# A nanobody against an NTF2 fold immunity protein

How do you grip a surface made largely of phenylalanines and glycines? Aromatic rings offer greasy faces to lean on, while glycines offer little but backbone, whose polar groups need either water or a hydrogen-bonding partner. That was the problem posed by this site on an NTF2 fold immunity protein from the Chryseobacterium group.

The target sequence, which may be one domain of the protein: MKIYLFFLLIVLSCNKKEEVSKYNYQNLSGQEKSQKAIEIAEEKFNEVYGKETMAKEQPLKAKKINDSVWFVSGTFNSKGFGGVAFGEVDVKNQRVIKYSHGE

The starting nanobody: QVQLVETGGGLVQAGGSLRLSCAASGNNIGTSTMGWFRQAPGKQRELVAAIQPYIEPYYADSVKGRFTISRDNTKGSVYLQMNSLKPEDTAVYYCAASRSVSPGTKTIYWGRGTQVTVSS

The predicted pose of the binder on its target:
Amino acid sequence: MKIYLFFLLIVLSCNKKEEVSKYNYQNLSGQEKSQKAIEIAEEKFNEVYGKETMAKEQPLKAKKINDSVWFVSGTFNSKGFGGVAFGEVDVKNQRVIKYSHGE
Amino acid sequence: QVQLVETGGGLVQAGGSLRLSCAASGNNIGTSTMGWFRQAPGKQRELVAAIQPYIEPYYADSVKGRFTISRDNTKGSVYLQMNSLKPEDTAVYYCAASRSVSPGTKTIYWGRGTQVTVSS
């Protein structure tokens, strides 16, 4: 009888961890959405253009387009005259809609 | 492959205006980042303004609100409208274009420069 009670407590603990991973867009502030847009875009830009290239174009900046879509772009600087990465991010659905890199 | 020709430099009194033009030619120039650099005597060449498709233009802090970069992608031309000129704006102004074959490999093409002199 006592063994079944101990096993039940372990199962309840595991269920709580699974719920913590859920993304809740509606609870994000505008600043948190902006930061999330940068994170989503950076992952894509690193995959496509490489981490070395993207390191030269930091910081990434986000500008709101509408309620769920943000424009993210790299930063021009004198050390790296030339194009920077840019794209549109759907923060609600956590995906990059469009992306490109300037020359 | 890319040729850049600046025009519009000259002598102007402080508070005046000039419009620099850069005629650019070459394959796929419309997708290049383009910009204006300047170099005063005894100083390092500095980026003044840059423009890329779909991105807000860049301006050096010293020229924000006074200078405006613009681009005619159809002609491959870039312009620098310089208003409220100061003696410290005196420099040779160079048009530049960036071309990239692949990420991390780029070539910067330079014009010959045009002199801008702002007198007190």
């Amino acid at each position: 009888m006592k063994i079944y009670l101990f096993f039940l407590l372990i199962v309840l603990s595991c269920n709580k961890k699974e719920e913590v991973s859920k993304y809740n867009y509606q609870n994000l502030s505008g600043q948190e959405k902006s930061q999330k847009a940068i994170e989503i875009a950076e992952e894509k830009f690193n995959e496509v253009y490489g981490k070395e290239t993207m390191a030269k174009e930091q910081p990434l900046k986000a500008k709101k387009i509408n309620d769920s879509v943000w424009f993210v772009s790299g930063t021009f600087n004198s050390k790296g005259f030339g194009g920077v990465a840019f794209g549109e991010v759907d923060v609600k659905n956590q995906r990059v809609i469009k992306y490109s890199h300037g020359e | 492959q890319v040729q850049l020709v600046e025009t519009g430099g000259g002598l102007v009194q402080a508070g005046g205006s000039l419009r620099l033009s850069c005629a650019a030619s070459g394959n796929n120039i419309g997708t290049s980042t383009m910009g204006w650099f300047r170099q005063a005597p005894g100083k390092q060449r500095e980026l003044v303004a840059a423009i890329q498709p779909y991105i807000e233009p860049y301006y050096a802090d010293s020229v924000k609100g006074r200078f405006t970069i613009s681009r005619d992608n159809t002609k491959g031309s870039v312009y620098l409208q310089m208003n409220s000129l100061k003696p410290e704006d005196t420099a040779v102004y160079y048009c530049a274009a960036s071309r990239s074959v692949s990420p991390g490999t780029k070539t910067i093409y330079w014009g010959r420069g045009t002199q801008v002199t702002v007198s007190s």

Numbering runs sequentially along each chain, with no antibody scheme. Every structure and outcome you will meet is a computed view of the interface, not a laboratory measurement.

At the start, the target's loop residue F81 lay among binder residues T33, F37, L47, A50, A96, S98 and I108. The binder's CDR2 covered target F71, F76 and F86, while CDR1 and CDR3 reached the target's last residue, E103. Each candidate made one change to the best design so far and was compared with it.

## CDR3 and the base of CDR1

Let us begin in CDR3, with S100L. Its predicted outcome was a less stable complex. The binder's small serine had rested against target E103, and with leucine there the binder could not be placed reliably. A bulky, greasy group may have been a poor neighbor for that carboxylate. Serine stayed.

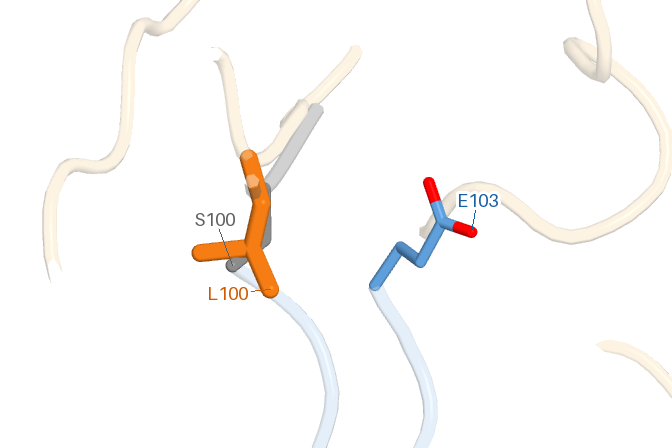
S100L laid onto the earlier design's pose near target E103, with the old side chain gray, the new one orange and target residues blue. Only one of the repeated predictions is pictured each time, with dashes for its possible hydrogen bonds; some don't hold up in repeat predictions, and the text doesn't count them.

Next door, R99K rendered the binder neither more nor less potent in the prediction. Arginine had formed a salt bridge with target E103, whereas the shorter lysine only grazed it. Meanwhile, binder K106 picked up contact with target G82. The salt bridge itself therefore seemed dispensable, at least with a positive charge still present. Arginine was kept.

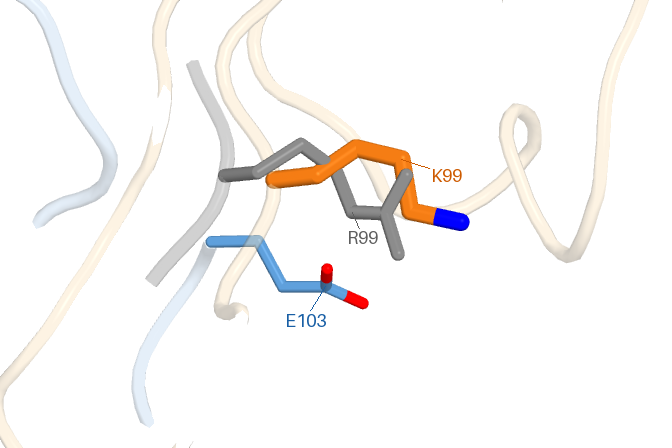
R99K beside target E103.

With G35I, in CDR1, the binder was expected to bind less readily. The glycine had lain just within reach of target F81, and isoleucine left the binding arrangement uncertain. A small gap can look like an invitation to fill it, but this one may have been room that the ring needed. Glycine remained.

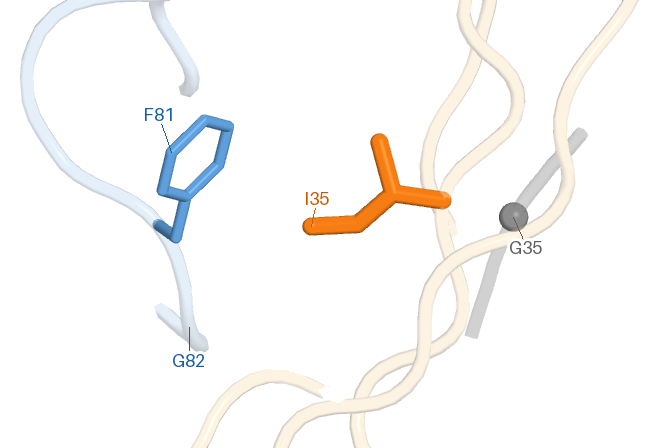
G35I with target F81 and G82.

## CDR2 and the outer loop positions

Our calculations indicated that Q52I, in CDR2, favored complex formation. Glutamine had touched target F76, G83 and G102 and hydrogen-bonded to the backbone of V84. Isoleucine kept only F76.

Notice how the neighbors rearranged. Binder L47 gained contact with target F76 and S78. Binder T33 left F76 and moved its hydrogen bond from the backbone of G83 to that of G82, and binder I55 lost target F71. A nonpolar side chain plausibly suited the F76 ring and let the interface settle differently, even at the price of a hydrogen bond. This became the best design so far.

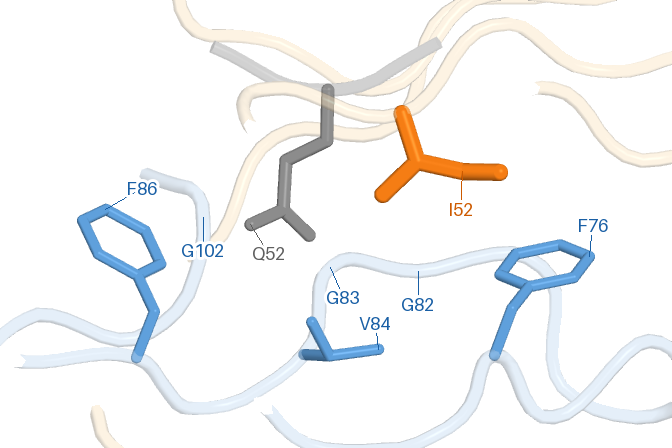
Q52I among target F76, G82, G83, V84, F86 and G102.

The computed outcome of T107I, in CDR3, was a complex of about the same stability. Neither threonine nor isoleucine made lasting contact with the target, so the added hydrophobic surface had no evident partner. The change was not kept.

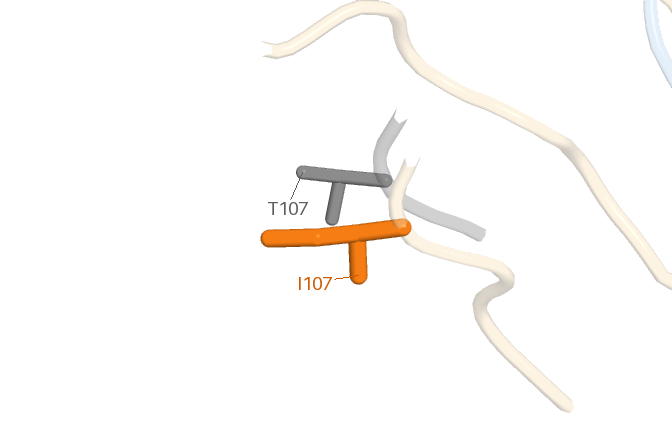
T107I, with no target residue close enough to draw.

G30S, in CDR1, left the binder's predicted potency about where it was. Serine adds a hydroxyl and restricts the backbone more than glycine does, but neither residue engaged the target consistently. Glycine was retained.

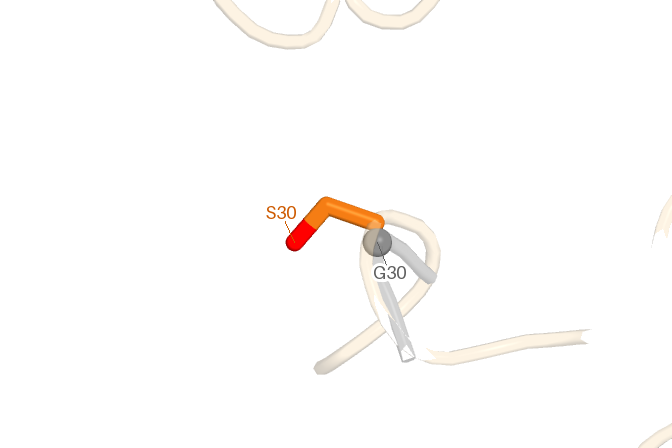
G30S, with no target residue near enough to show.

Given P103V, in CDR3, the binder was modelled to bind much as before. The binder's proline had leaned on Y49, in a target helix, and valine did the same, although binder K106 lost its packing against target G80 and F81. Either compact nonpolar residue apparently served against the tyrosine. Proline stayed.

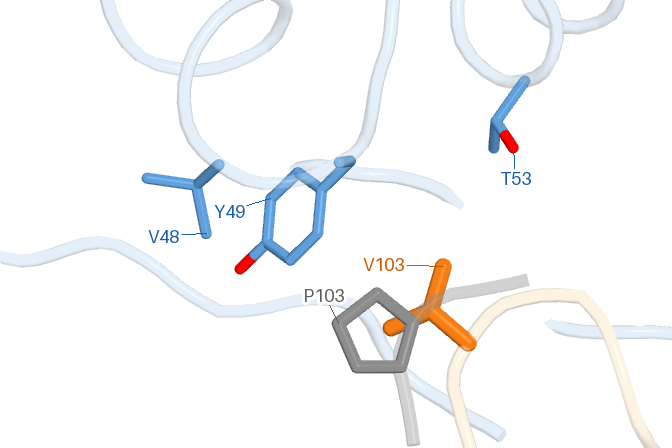
P103V near target V48, Y49 and T53.

## Around the target's F76 and F81

The calculations indicated that G35W strongly disfavored the complex. Where the binder's glycine had just brushed target F81, tryptophan gave no dependable binding arrangement. Recall that isoleucine had also hurt here, in the starting design. Both results suggested that F81 left little space for a side chain, though an effect on the nanobody's own fold could not be excluded. The best design so far stood.

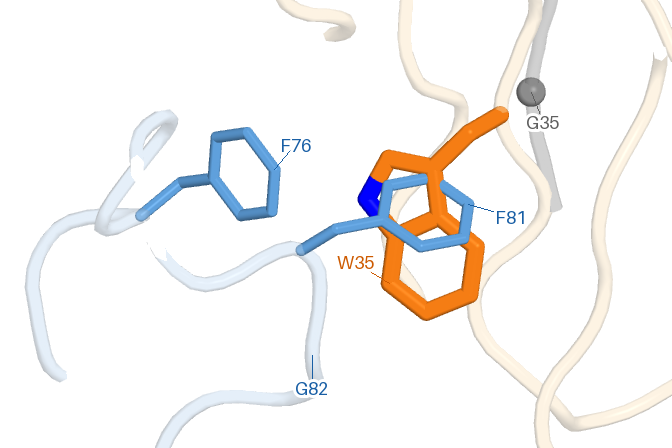
G35W laid onto the earlier design's pose, with target F76, F81 and G82.

For S98W, in CDR3, the predicted outcome was a greatly destabilized complex. Serine had both nestled against target F81 and hydrogen-bonded to its backbone. With tryptophan, the binder's position became unreliable. The large ring probably crowded the target loop, and it also removed the hydroxyl. Serine was kept.

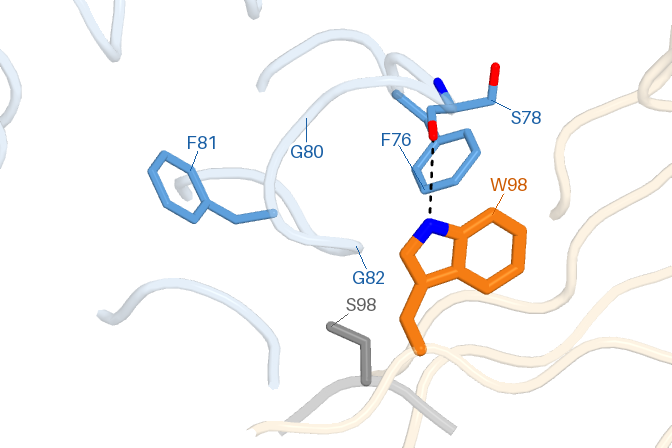
S98W with target F76, S78, G80, F81 and G82.

Y58N, in CDR2, rendered the binder far less potent by prediction. Tyrosine had lain against target F76 and S78, and the asparagine version found no trustworthy placement. A short polar amide presumably could not replace that broad aromatic face. So bulk was not a liability everywhere, and tyrosine remained.

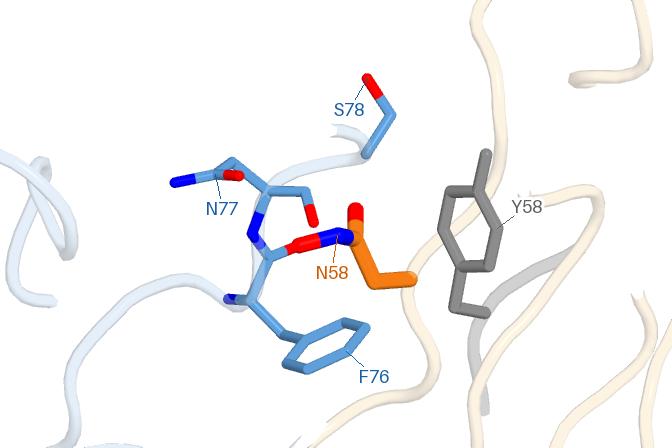
Y58N beside target F76, N77 and S78.

With T33S, in CDR1, the binder was predicted to bind more readily. Threonine had touched target F81 and G82 and hydrogen-bonded to the G82 backbone. Serine preserved both interactions with G82, while the F81 contact dropped away in this model.

Elsewhere, binder T31 and the backbone of binder S100 gained hydrogen bonds to target E103. In exchange, binder A50 lost target F76, S98 lost its bond to the F81 backbone, and K106 lost G80. Removing a methyl group while keeping the hydroxyl may have let the loops sit better around E103. The best design so far now carried Q52I/T33S.

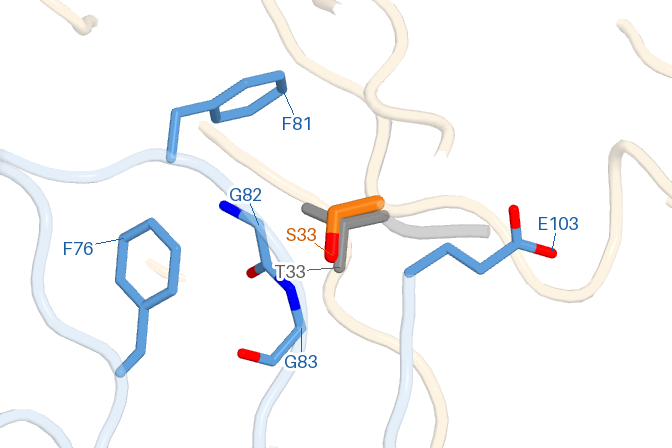
T33S among target F76, F81, G82, G83 and E103.

## The target's strands and terminal glutamate

Our calculations showed Y54P, in CDR2, favoring complex formation. Tyrosine had contacted target F86, whereas proline reached both F71 and F86, on the target's strands. Its compact ring may have fitted those phenylalanines better, and its rigidity may have steadied a turn that already held binder P53. The best design so far became Q52I/T33S/Y54P.

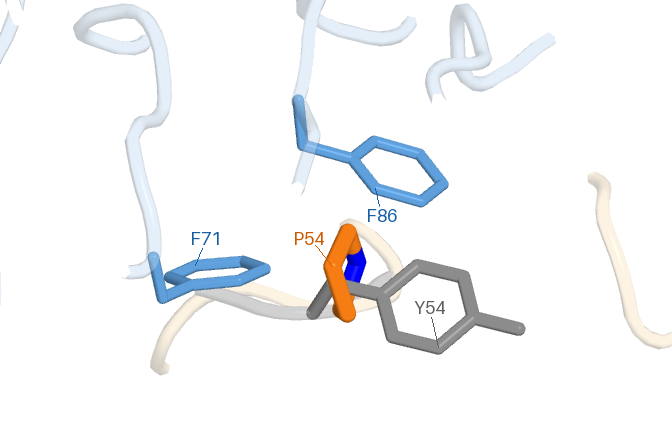
Y54P against target F71 and F86.

Back in CDR3, the computed outcome of R99Y was a less stable complex. The salt bridge to target E103 gave way to a glancing contact, and binder P103 lost touch with target T53. But remember that lysine had also given up the bridge, in an earlier design, without penalty. The difference may have been the positive charge or the flexibility that arginine and lysine share. Arginine stayed.

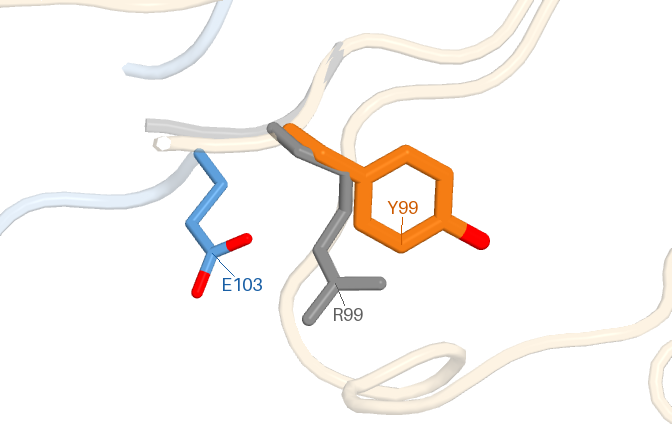
R99Y beside target E103.

P53Q, in CDR2, lowered the binder's predicted potency. Proline had only skimmed target F86 and G102, and glutamine skimmed F86 alone. Binder S33 actually gained hydrogen bonding to the backbone of target E103, and binder I52 gained contact with G83. Those gains did not explain the decline, which may have come from loosening the turn. Proline was retained.

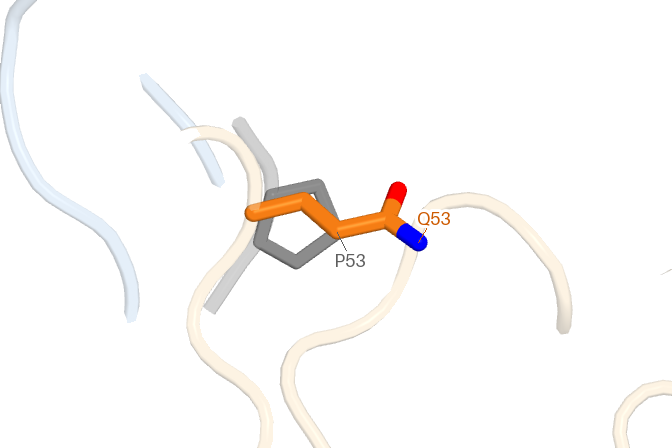
P53Q, with no target residue close enough to draw.

Carrying E56T, also in CDR2, the binder was expected to bind less readily. Neither residue held a steady contact with the target, and the gain of binder I52 against target G83 offered no explanation. Loop shape or a longer-range effect of the negative charge might have mattered, but that is conjecture. Glutamate remained.

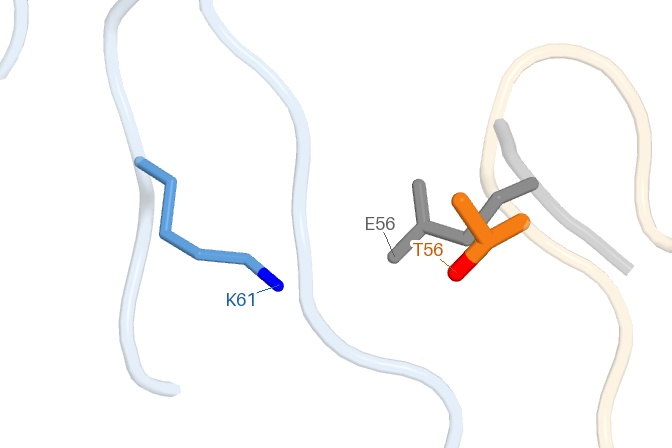
E56T with target K61.

The calculations indicated that S98D, in CDR3, strongly disfavored the complex. In this design, serine had touched target F81 and hydrogen-bonded to the backbone of E103. Aspartate touched F81 and G82 but lacked that bond. Although binder I52 gained G83, the hydrogen bonds from binder T31 and S100 to E103 disappeared, along with the R99 salt bridge.

Repulsion between the carboxylates was a likely contributor. Taken with the tryptophan result, this suggested a position suited to a small, neutral hydrogen-bond donor. Serine was kept.

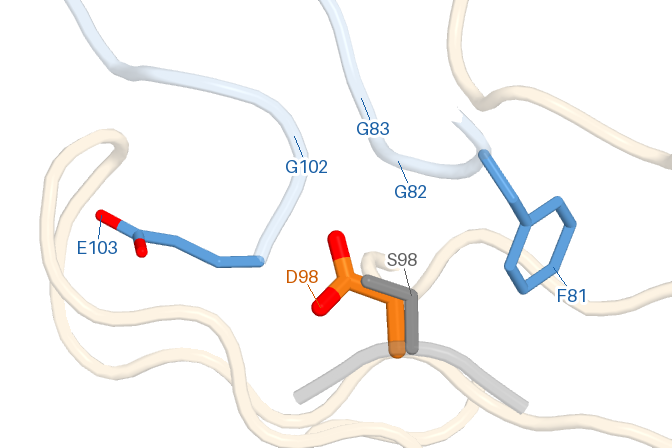
S98D among target F81, G82, G83, G102 and E103.

The outcome of I52V, in CDR2, was essentially unchanged predicted stability. Valine met target F76 just as isoleucine had, so a branched nonpolar side chain seemed to matter more than its exact length. Isoleucine stayed.

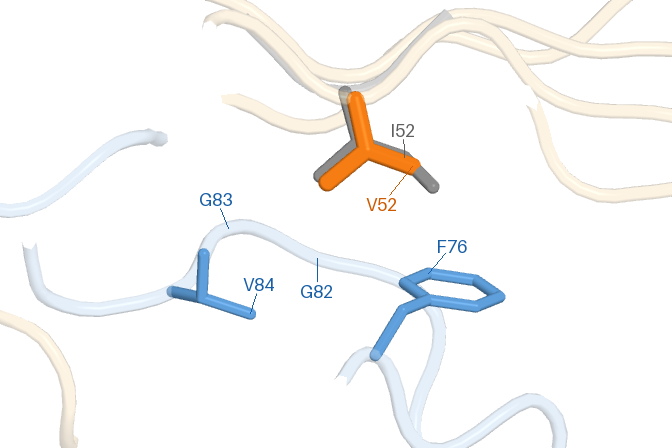
I52V with target F76, G82, G83 and V84.

## What this target wants from a binder

The best design overall was T33S/Q52I/Y54P. It was predicted to be far better than the start, although its interface was modelled with only moderate confidence.

Its sequence: QVQLVETGGGLVQAGGSLRLSCAASGNNIGTSSMGWFRQAPGKQRELVAAIIPPIEPYYADSVKGRFTISRDNTKGSVYLQMNSLKPEDTAVYYCAASRSVSPGTKTIYWGRGTQVTVSS

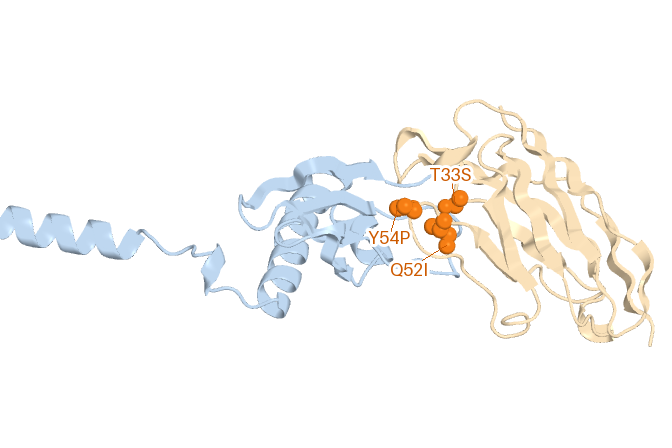
The final complex, with the target pale blue, the binder pale orange and the side chains that differ from the start as orange spheres.

So what should you take away? The predictions favored giving target F81 both a lining and room. Binder F37, L47, A96 and I108 supplied the lining, though they were never varied. Glycine at 35 and serines at 33 and 98 kept the surroundings small, with the serines hydrogen-bonding to target backbone.

On the other aromatic rings, the predictions favored nonpolar surfaces of a suitable shape: isoleucine or valine at binder position 52 and tyrosine at 58 for target F76, proline at 54 for F71 and F86, and proline or valine at 103 for Y49. Around target E103, they favored hydrogen-bond donors from binder T31, S98 and the S100 backbone, with a positive, flexible residue at 99. The changes at 30 and 107 made little difference.

The predictions argued against bulk at binder positions 35, 98 and 100, a negative charge at 98, tyrosine at 99 and loss of the ring at 58. They also favored leaving binder P53 and E56 in place, even though those residues had little or no direct contact with the target.